# Design review: a minibinder against a PadR-like transcriptional regulator

A histidine stands out in this site, sharing a helix with phenylalanine, isoleucine and leucine side chains and offering a hydrogen bond beside that nonpolar surface. It belongs to the target, a PadR-like family transcriptional regulator from Methanomicrobia, of which the sequence here may be a single domain.

Target sequence: MKEVWKFAPENGKERGFLTILILHSLDREPKSGYDLLKEIEEKTNGAWVPNKGTLYPILKSLEEEGQIQVKEIGKRSKRIYELTDSGRQTISDLRDKKEVSEARVNFFKKMHLEIFGEENISFINLMMDMRFYVEDLPAEKKEKAIGMISSTFEEIKRL

Starting minibinder, 87 residues: MEKYDVDKMTPEEVAELKEKMTKRAIELLKDAPDERLKEIIDASQDALFEAHEEGKLPPKAVQMAGMITMYVGSGLLDLRFLERRKQ

Predicted structure:
């Protein structure tokens, strides 16, 4: 099941994808390289299970760049990694970029079209626009918007 | 070697793979707390977008799995939110 989507990415070229997964995982809690392998498999829905030969060079580079550090040495000399202040800033910058980027929305629309095709594309584009817009609303307005969407859905079900 | 080359699949084959990945994503995520769902959604979005910005997207099967994970995670959060409003 999980093995059907495995691939072996080139270093440098896959750095951004795997790096972001690593930084997000360590932002939640410190953990070992083994734990990172398991969590990345979960986050990619089993489509990618990186091996030690792929993951550990990236961890070394992130440490050398000051994005992560060893918090402690666990049993059997396992290194427990954590984000530095610089690593936390990288995640914070991604969050800020995400809130203002129409390019991000257009990317996901295009990716959906390329992978899943044109079936229902007008509806999918509308759903993505609504999702990203509502996601950025203040909590009170977000609750009202979701209520409006829910009410519209109930009306659609009666067509 | 990747087992699925999405570029060479028929629309019916893509739909079958989508259904398989959706069922697996539901199994993996259905019991996750809200905070984990939010983190998984953010991680998938950030990883895919930043890979695009750096000129190296993963293979389309991985992109597909990431998008499906985002859709399922978001759907679970929405359903949980709506259920709380009924109480």
């Amino acid at each position: 099941m999980k093995e059907v989507w495995k691939f072996a990415p080139e270093n440098g070229k896959e750095r951004g994808f795997l790096t972001i997964l690593i930084l997000h995982s360590l932002d939640r809690e410190p953990k070992s390289g083994y734990d990172l392998l398991k969590e990345i498999e979960e986050k990619t829905n089993g489509a990618w299970v990186p091996n030690k030969g792929t993951l550990y060079p990236i961890l070394k580079s992130l440490e050398e760049e000051g994005q992560i550090q060893v918090k402690e040495i666990g049993k059997r000399s396992k290194r427990i990694y954590e984000l530095t202040d610089s690593g936390r800033q990288t995640i914070s910058d991604l969050r800020d970029k995400k809130e203002v980027s129409e390019a991000r929305v257009n990317f996901f629309k295009k990716m959906h079209l390329e992978i899943f095709g044109e079936e229902n594309i007008s509806f999918i584009n509308l759903m993505m626009d609504m999702r990203f817009y509502v996601e950025d609303l203040p909590a009170e307005k977000k609750e009202k918007a979701i209520g409006m969407i829910s009410s519209t859905f109930e009306e659609i079900k009666r067509l | 070697m990747e087992k699925y080359d999405v570029d060479k699949m028929t629309p019916e084959e893509v739909a079958e793979l989508k259904e398989k990945m959706t069922k697996r994503a539901i199994e993996l995520l259905k019991d996750a707390p809200d905070e984990r769902l939010k983190e998984i959604i953010d991680a998938s979005q950030d990883a895919l977008f930043e890979a695009h910005e750096e000129g190296k997207l993963p293979p389309k099967a991985v992109q597909m799995a990431g998008m499906i994970t985002m859709y399922v995670g978001s759907g679970l959060l929405d359903l949980r939110f709506l259920e709380r409003r009924k109480q």

All structures and binding outcomes described here are computed predictions, not measurements.

In the starting model, the binder's first helix meets target Asn45 and Phe116. Its second lies across target Phe17, Ile20, Leu21 and the histidine, His24, and also reaches Arg104, Phe107 and Phe108. Its third covers target Met111, His112, Ile115 and Phe116, then continues toward Arg131 and Ile146. Each variant is made from, and compared with, the best design so far, called the parent sequence. Mutations always refer to the binder.

## 1. D46N

Honestly, the D46N mutant looks like a step backward in the prediction. Binder Asp46, in the second helix, hydrogen bonds to target His24, rests against Leu94 and forms a salt bridge with Arg104. Asn46 has nearly the same shape but no charge, and it is left with a hydrogen bond to target Arg104. The negative charge therefore seems to matter here, and a new salt bridge from binder Arg24 to target Glu42 does not compensate. The parent sequence stays.

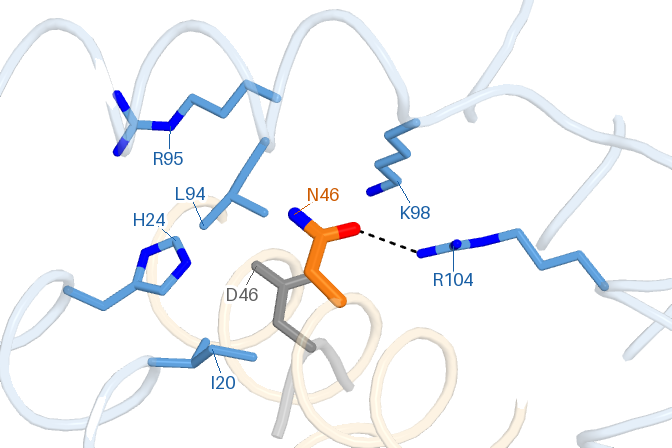
D46N, with the old side chain in gray, the new one in orange and target residues, including His24, Leu94 and Arg104, in blue. Throughout, dashed lines are the polar contacts of just the one model drawn; the text goes by what most predictions agree on, which may be fewer bonds.

## 2. D46E+K56R+R85V

Once D46E+K56R+R85V is introduced, the predicted interaction with the target weakens sharply. In the parent sequence, binder Asp46 engages target His24, Leu94 and Arg104, binder loop residue Lys56 lies against target Lys13, and binder Arg85 only grazes the target around Ile146. The variant cannot be placed on the target with confidence, so there are no new contacts to interpret and no single mutation to blame. None is kept.

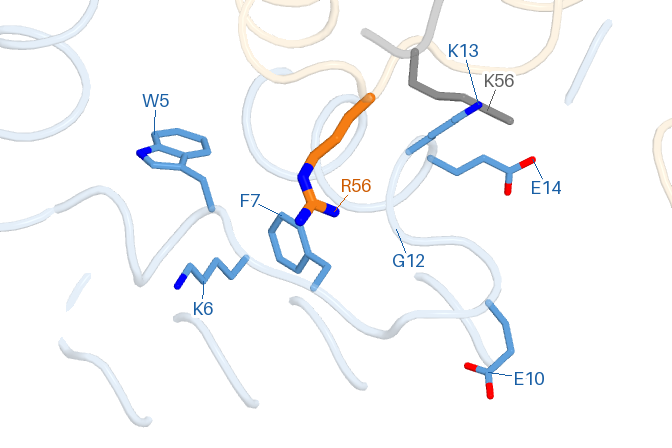
K56R, shown with target residues including Trp5, Phe7, Lys13 and Glu14.

## 3. F81E

If F81E is tested, it is predicted to come out ahead of the parent sequence. Binder Phe81, in the third helix, leans on target Ile146. Glu81 keeps that contact but brings its charge near target Glu143, which would ordinarily be unfavorable, so the local contacts do not explain the gain. Elsewhere, binder Arg85 settles against target Ile146 and binder Thr69 hydrogen bonds to the backbone of target Lys43, and these adjustments may contribute. F81E is carried forward.

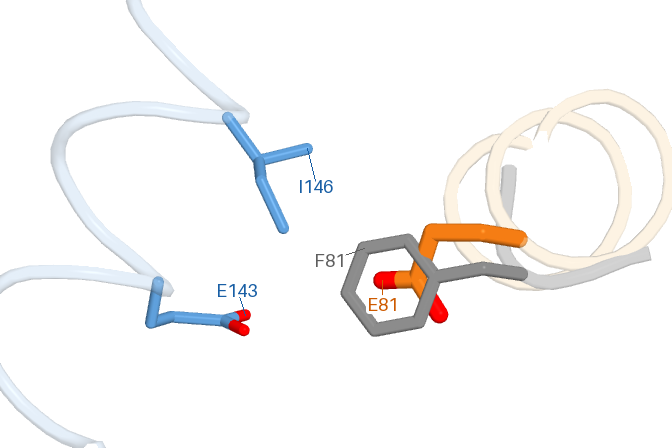
F81E, shown with target Glu143 and Ile146.

## 4. E2M+E54N+I68V

The E2M+E54N+I68V change is about neutral for predicted binding. Binder position 2, in the opening loop, only brushes target Ala47 as either glutamate or methionine. In the binder's second helix, Glu54 touches target Arg15 and hydrogen bonds to its backbone, whereas Asn54 lies against target Phe7. In the third, shortening binder Ile68 to valine loosens its contact with target Phe116. These effects may be minor or may cancel, and the parent sequence is retained.

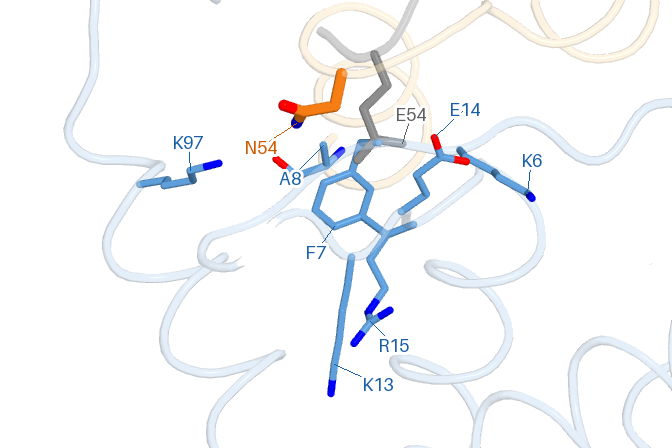
E54N, shown with target residues including Phe7, Glu14 and Arg15.

## 5. Q45E+A65Q+M67F

The Q45E+A65Q+M67F mutant looks like a setback for modelled binding. Binder Glu45, in the second helix, keeps the glutamine's contact with target Phe108 and adds a salt bridge to Arg104, but also approaches the negative Glu135. In the third helix, binder Gln65 reaches target Ala47 as well as Thr44. Binder Phe67 adds target Ile115 to the largely hydrophobic patch that the methionine already covers.

Meanwhile, binder Arg24 and Ala25 lose hydrogen bonds to target Asn45, and binder Leu57 leaves target Met111. Charge repulsion or a poorer fit of the bulkier side chains could outweigh the added packing, but the variant does not separate these possibilities. It is set aside.

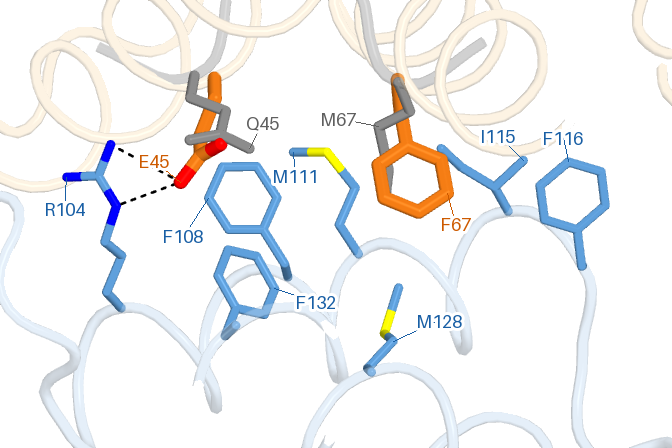
M67F and Q45E, shown with target residues including Arg104, Phe108, Met111, Ile115 and Phe116.

## 6. M21L+R24Y

Once M21L+R24Y is introduced into the first helix, the computed interaction becomes much weaker. Binder position 21 makes only glancing contact with target Asn45 and Ala47, before and after. Binder Arg24 forms a salt bridge with target Glu41 and a hydrogen bond to the backbone of Asn45. Tyr24 still lies against target Asn45 but makes neither bond, and binder Ala25 loses its backbone hydrogen bond there too. The lost polar contacts are the likeliest cause, although R24Y is not tried alone. Both mutations are dropped.

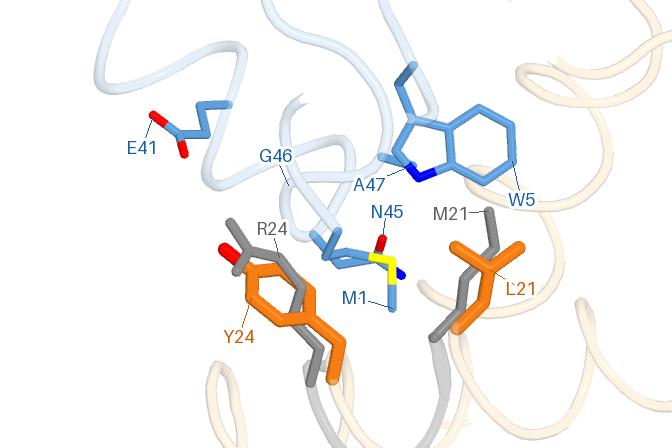
R24Y and M21L, shown with target residues including Glu41, Asn45 and Ala47.

## 7. E39L+L57I

If E39L+L57I is tested, it is expected to fall far behind the parent sequence. Binder Glu39, in the second helix, forms a salt bridge with target Arg28, which leucine can touch but cannot neutralize. In the following loop, binder Leu57 nestles against target Phe107 and Met111, while Ile57, branched closer to the backbone, leaves both and only skims target Lys13. Either the lost charge pair or the lost hydrophobic packing could account for the decline. The parent sequence is unchanged.

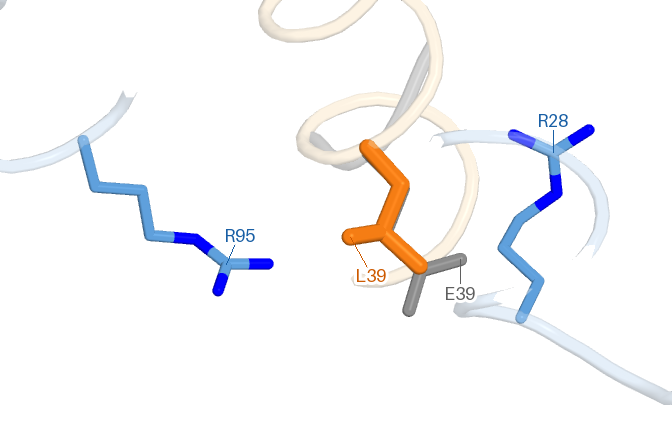
E39L, shown with target Arg28 and Arg95.

## 8. I41V+P59S+M64V

The I41V+P59S+M64V change helps predicted binding. Binder position 41, in the second helix, has no consistent target contact with either side chain. Neither does binder Pro59 in the loop, but Ser59 makes a backbone hydrogen bond to target Glu14, plausibly because serine has the amide hydrogen that proline lacks. In the third helix, binder Val64 keeps the methionine's contact with target Ile115 and gives up Phe116.

Elsewhere, binder Lys18 gains a hydrogen bond to the backbone of target Ile115 and binder Met21 closes on target Asn45, while binder Val62 and Met67 lose some packing. Credit belongs to the set, and all three mutations enter the parent sequence.

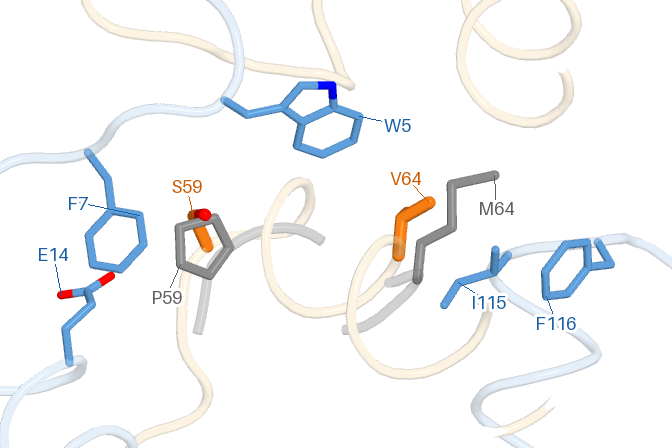
M64V and P59S, shown with target residues including Glu14, Ile115 and Phe116.

## 9. V62T+I68N+E81L

Frankly, the V62T+I68N+E81L mutant looks like a step down in the prediction. All three mutations lie in the third helix. Binder Thr62 keeps the valine's contact with target Phe17 and adds a hydrogen bond to Glu14. Binder Asn68 trades the isoleucine's packing against target Phe116 for a hydrogen bond to Asn45. Binder Leu81 stays on target Ile146 and removes the like charge near Glu143.

The new hydrogen bonds may not repay the cost of taking polar groups out of water and losing hydrophobic contact. Binder Lys18 also loses its bond to the backbone of target Ile115. The variant is not kept.

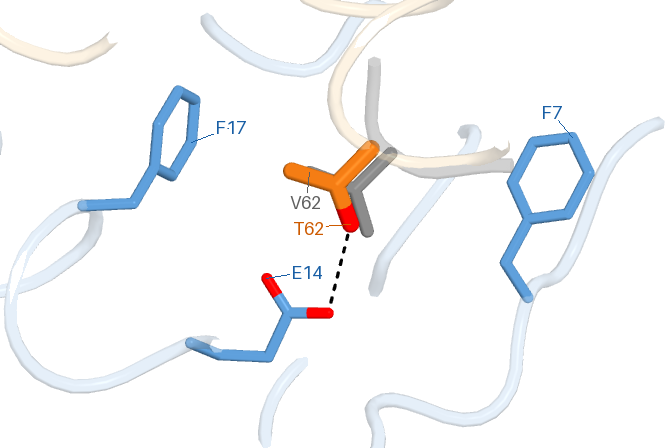
V62T, shown with target Phe7, Glu14 and Phe17.

## 10. I40K+V62M+V64L

With I40K+V62M+V64L introduced, the modelled interaction persists at about the same strength. Binder Met62 extends beyond the valine's contact with target Phe17 to Glu14, Leu18 and Trp48, and binder Leu64 reaches target Phe116 as well as Ile115. In the second helix, however, binder Lys40 replaces the isoleucine's packing against target Lys43 with a nearby positive charge. Binder Ser59 also loses its backbone bond to target Glu14. The gains and losses may offset each other, and the parent sequence stays.

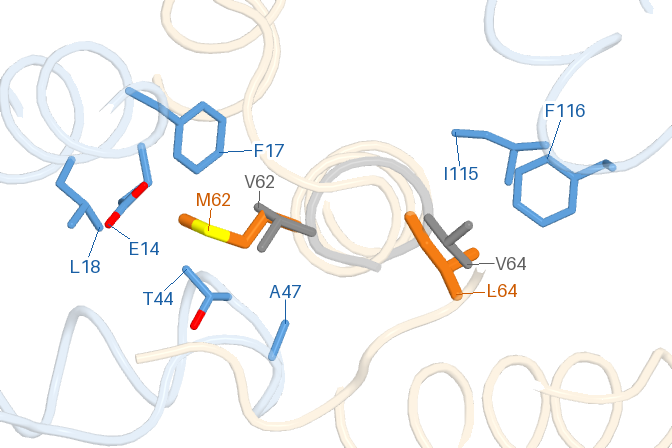
V62M and V64L, shown with target residues including Glu14, Phe17, Leu18, Ile115 and Phe116.

## 11. L28H+Q45E+K60V

If L28H+Q45E+K60V is tested, it is predicted to trail the parent sequence by a wide margin. Binder His28, in the first helix, rests on target Glu42, which the leucine hardly reaches. Binder Glu45 remains on target Phe108 and replaces a hydrogen bond to Arg104 with salt bridges to Lys98 and Arg104. Binder Lys60, at the start of the third helix, pairs with target Glu114, whereas Val60 finds no lasting partner.

Losing that pair may be costly. Q45E also appears in both this variant and variant 5, though never alone, so its role is unresolved. Nothing is carried forward.

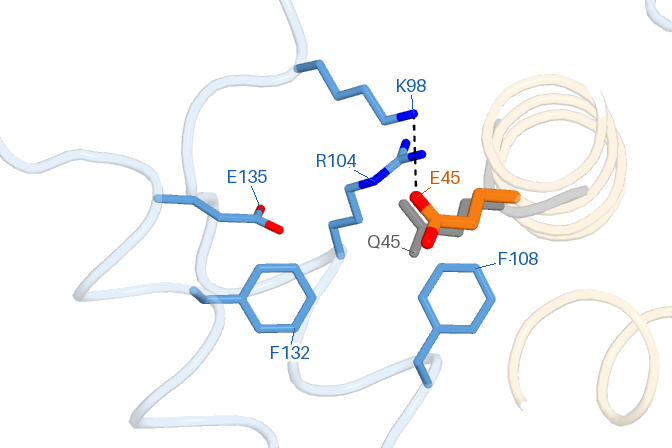
Q45E, shown with target residues including Lys98, Arg104, Phe108 and Glu135.

## 12. R36L+E50R+L82F

The R36L+E50R+L82F change badly hurts predicted binding. In the second helix, binder Arg36 sits near target Arg28 but forms a salt bridge with Glu42, and Leu36 holds no stable contact. Binder Glu50 lies against target Ile20 and Leu94 and pairs with Lys97, while Arg50 only grazes Leu94, perhaps repelled by that lysine. In the third helix, binder Phe82 adds target Phe153 to the existing contact with Ser150.

The whole binder shifts, and its Arg24 loses the salt bridge to target Glu41. The charge pairs may help set the binder's position. The variant is discarded.

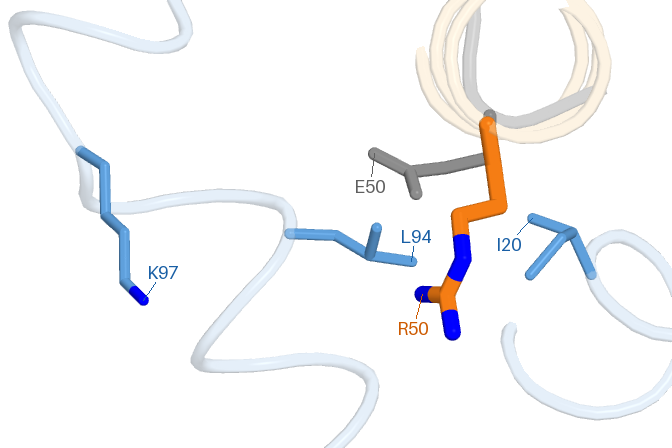
E50R, shown with target Ile20, Leu94 and Lys97.

## 13. E53Q+S74W

Honestly, the E53Q+S74W mutant looks like an improvement in computed binding. Binder position 53, in the second helix, has no persistent target contact before or after. Binder Ser74, in the third, scarcely reaches target Arg131, whereas Trp74 lies against both Arg131 and Phe132. A broad indole ring suits an arginine and an aromatic neighbor, which makes this a plausible source of the gain, although the mutations are not separated. Binder Asp42 also gains a salt bridge, and binder Gln45 a hydrogen bond, with target Arg95. Both mutations join the parent sequence.

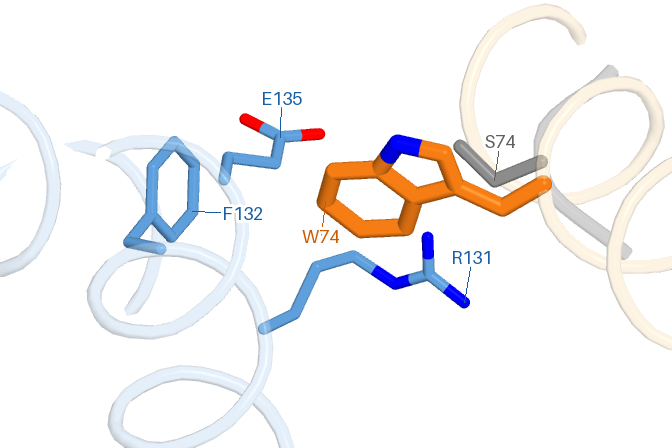
S74W, shown with target Arg131, Phe132 and Glu135.

## 14. M21K

Once M21K is introduced, the predicted interaction weakens. Binder Met21 rests against target Asn45 and hydrogen bonds to it through its own backbone. Lys21 keeps that bond and adds one to the backbone of target Asn45, but the packing disappears, as does a hydrogen bond from binder Arg24 to the same residue. The uncharged methionine may fit this target loop better than another positive side chain near binder Arg24. The methionine stays.

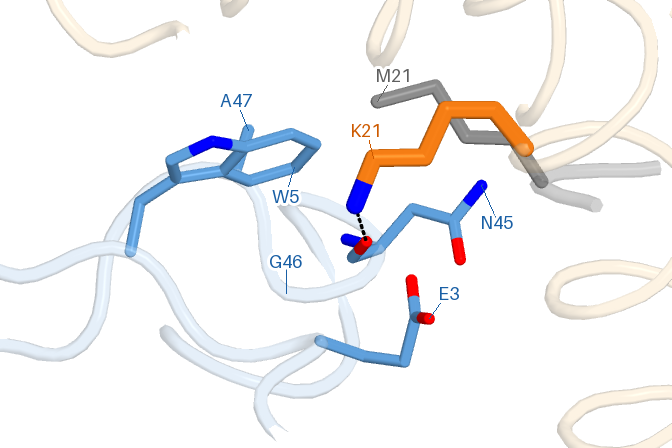
M21K, shown with target residues including Asn45, Gly46 and Ala47.

## 15. A43S

If A43S is tested, it is expected to come out behind the parent sequence. Binder Ala43, in the second helix, sits against target His24. Ser43 keeps that contact and adds a hydrogen bond to target Lys43, but binder Glu39 comes off target His24 and binder Gln45 loses its bond to target Arg95. The hydroxyl may be costly to bury or may unsettle its neighbors, and serine also favors helices less than alanine does. The alanine is retained.

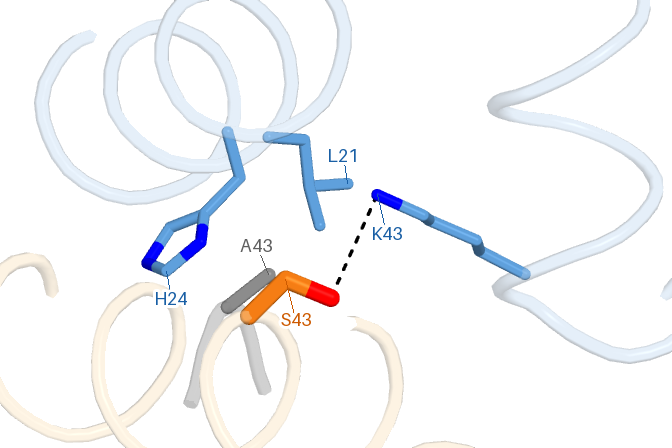
A43S, shown with target Leu21, His24 and Lys43.

## 16. D46E

The D46E change hurts modelled binding severely. In this parent sequence, binder Asp46 hydrogen bonds to target His24, touches Leu94 and forms salt bridges with Arg95 and Arg104. Glu46 holds on to target His24 alone, and binder Met21 and Arg24 lose contacts with target Asn45. Since the charge is unchanged, the extra methylene probably misplaces the carboxylate. Together with D46N, this suggests that the position needs both the charge and the length of aspartate. The mutation is not adopted.

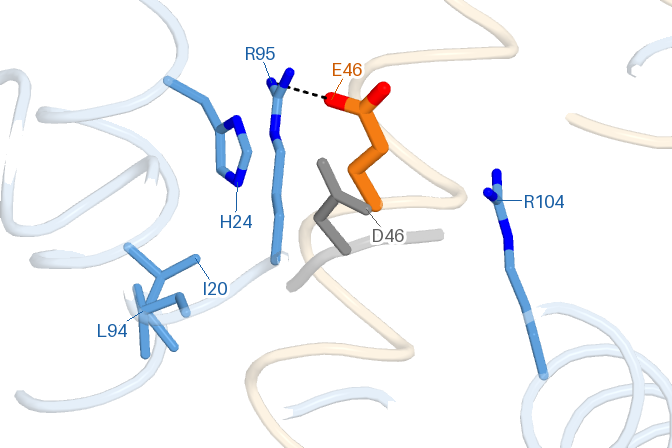
D46E, shown with target Ile20, His24, Leu94, Arg95 and Arg104.

## The resulting design and what the target wants

The best design is variant 13, which carries I41V+E53Q+P59S+M64V+S74W+F81E. It is predicted to bind far better than the starting design, and its interface is modelled with confidence.

Final sequence: MEKYDVDKMTPEEVAELKEKMTKRAIELLKDAPDERLKEIVDASQDALFEAHQEGKLPSKAVQVAGMITMYVGWGLLDLRELERRKQ

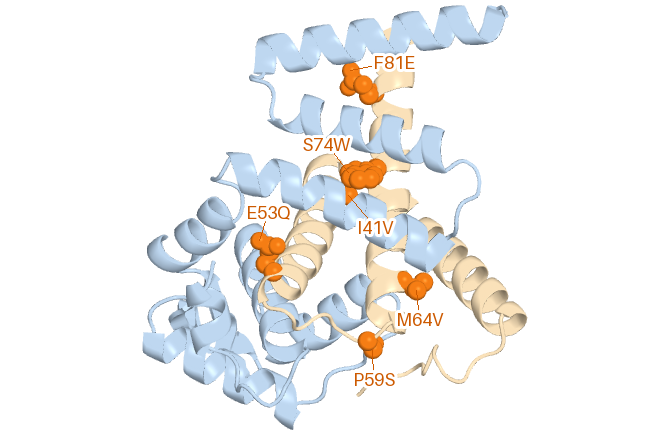
The final complex, with the target in pale blue, the binder in pale orange and the side chains that differ from the start as orange spheres.

The predictions most clearly favor aspartate at binder position 46, where it meets target His24, Arg95 and Arg104. Single mutations also support alanine over serine at binder position 43, methionine over lysine at 21, and glutamate over phenylalanine at 81, the last without a clear explanation from contacts.

The modelled hydrophobic contact rests on binder Ala47, Leu48 and Phe49, which together cover target Phe17, Phe107 and Phe108, and on binder Met67, Ile68 and Tyr71 along the target helix from Met111 to Phe116. Several of these are never varied, so their importance is inferred from the structure. Combined mutations give more tentative support to binder Trp74 against target Arg131 and Phe132, binder Leu57 against target Phe107, and binder Val41, Ser59 and Val64 as a set.

The predictions disfavor lengthening or neutralizing binder Asp46, and variants that remove or reverse the charges of binder Arg24, Arg36, Glu39, Glu50 or Lys60 all fare much worse, though always alongside other mutations. An added hydrogen bond or salt bridge is no assurance of a gain. On this target, the predictions favor keeping the existing charge pairs and close packing while extending contact where a short side chain falls short of the surface.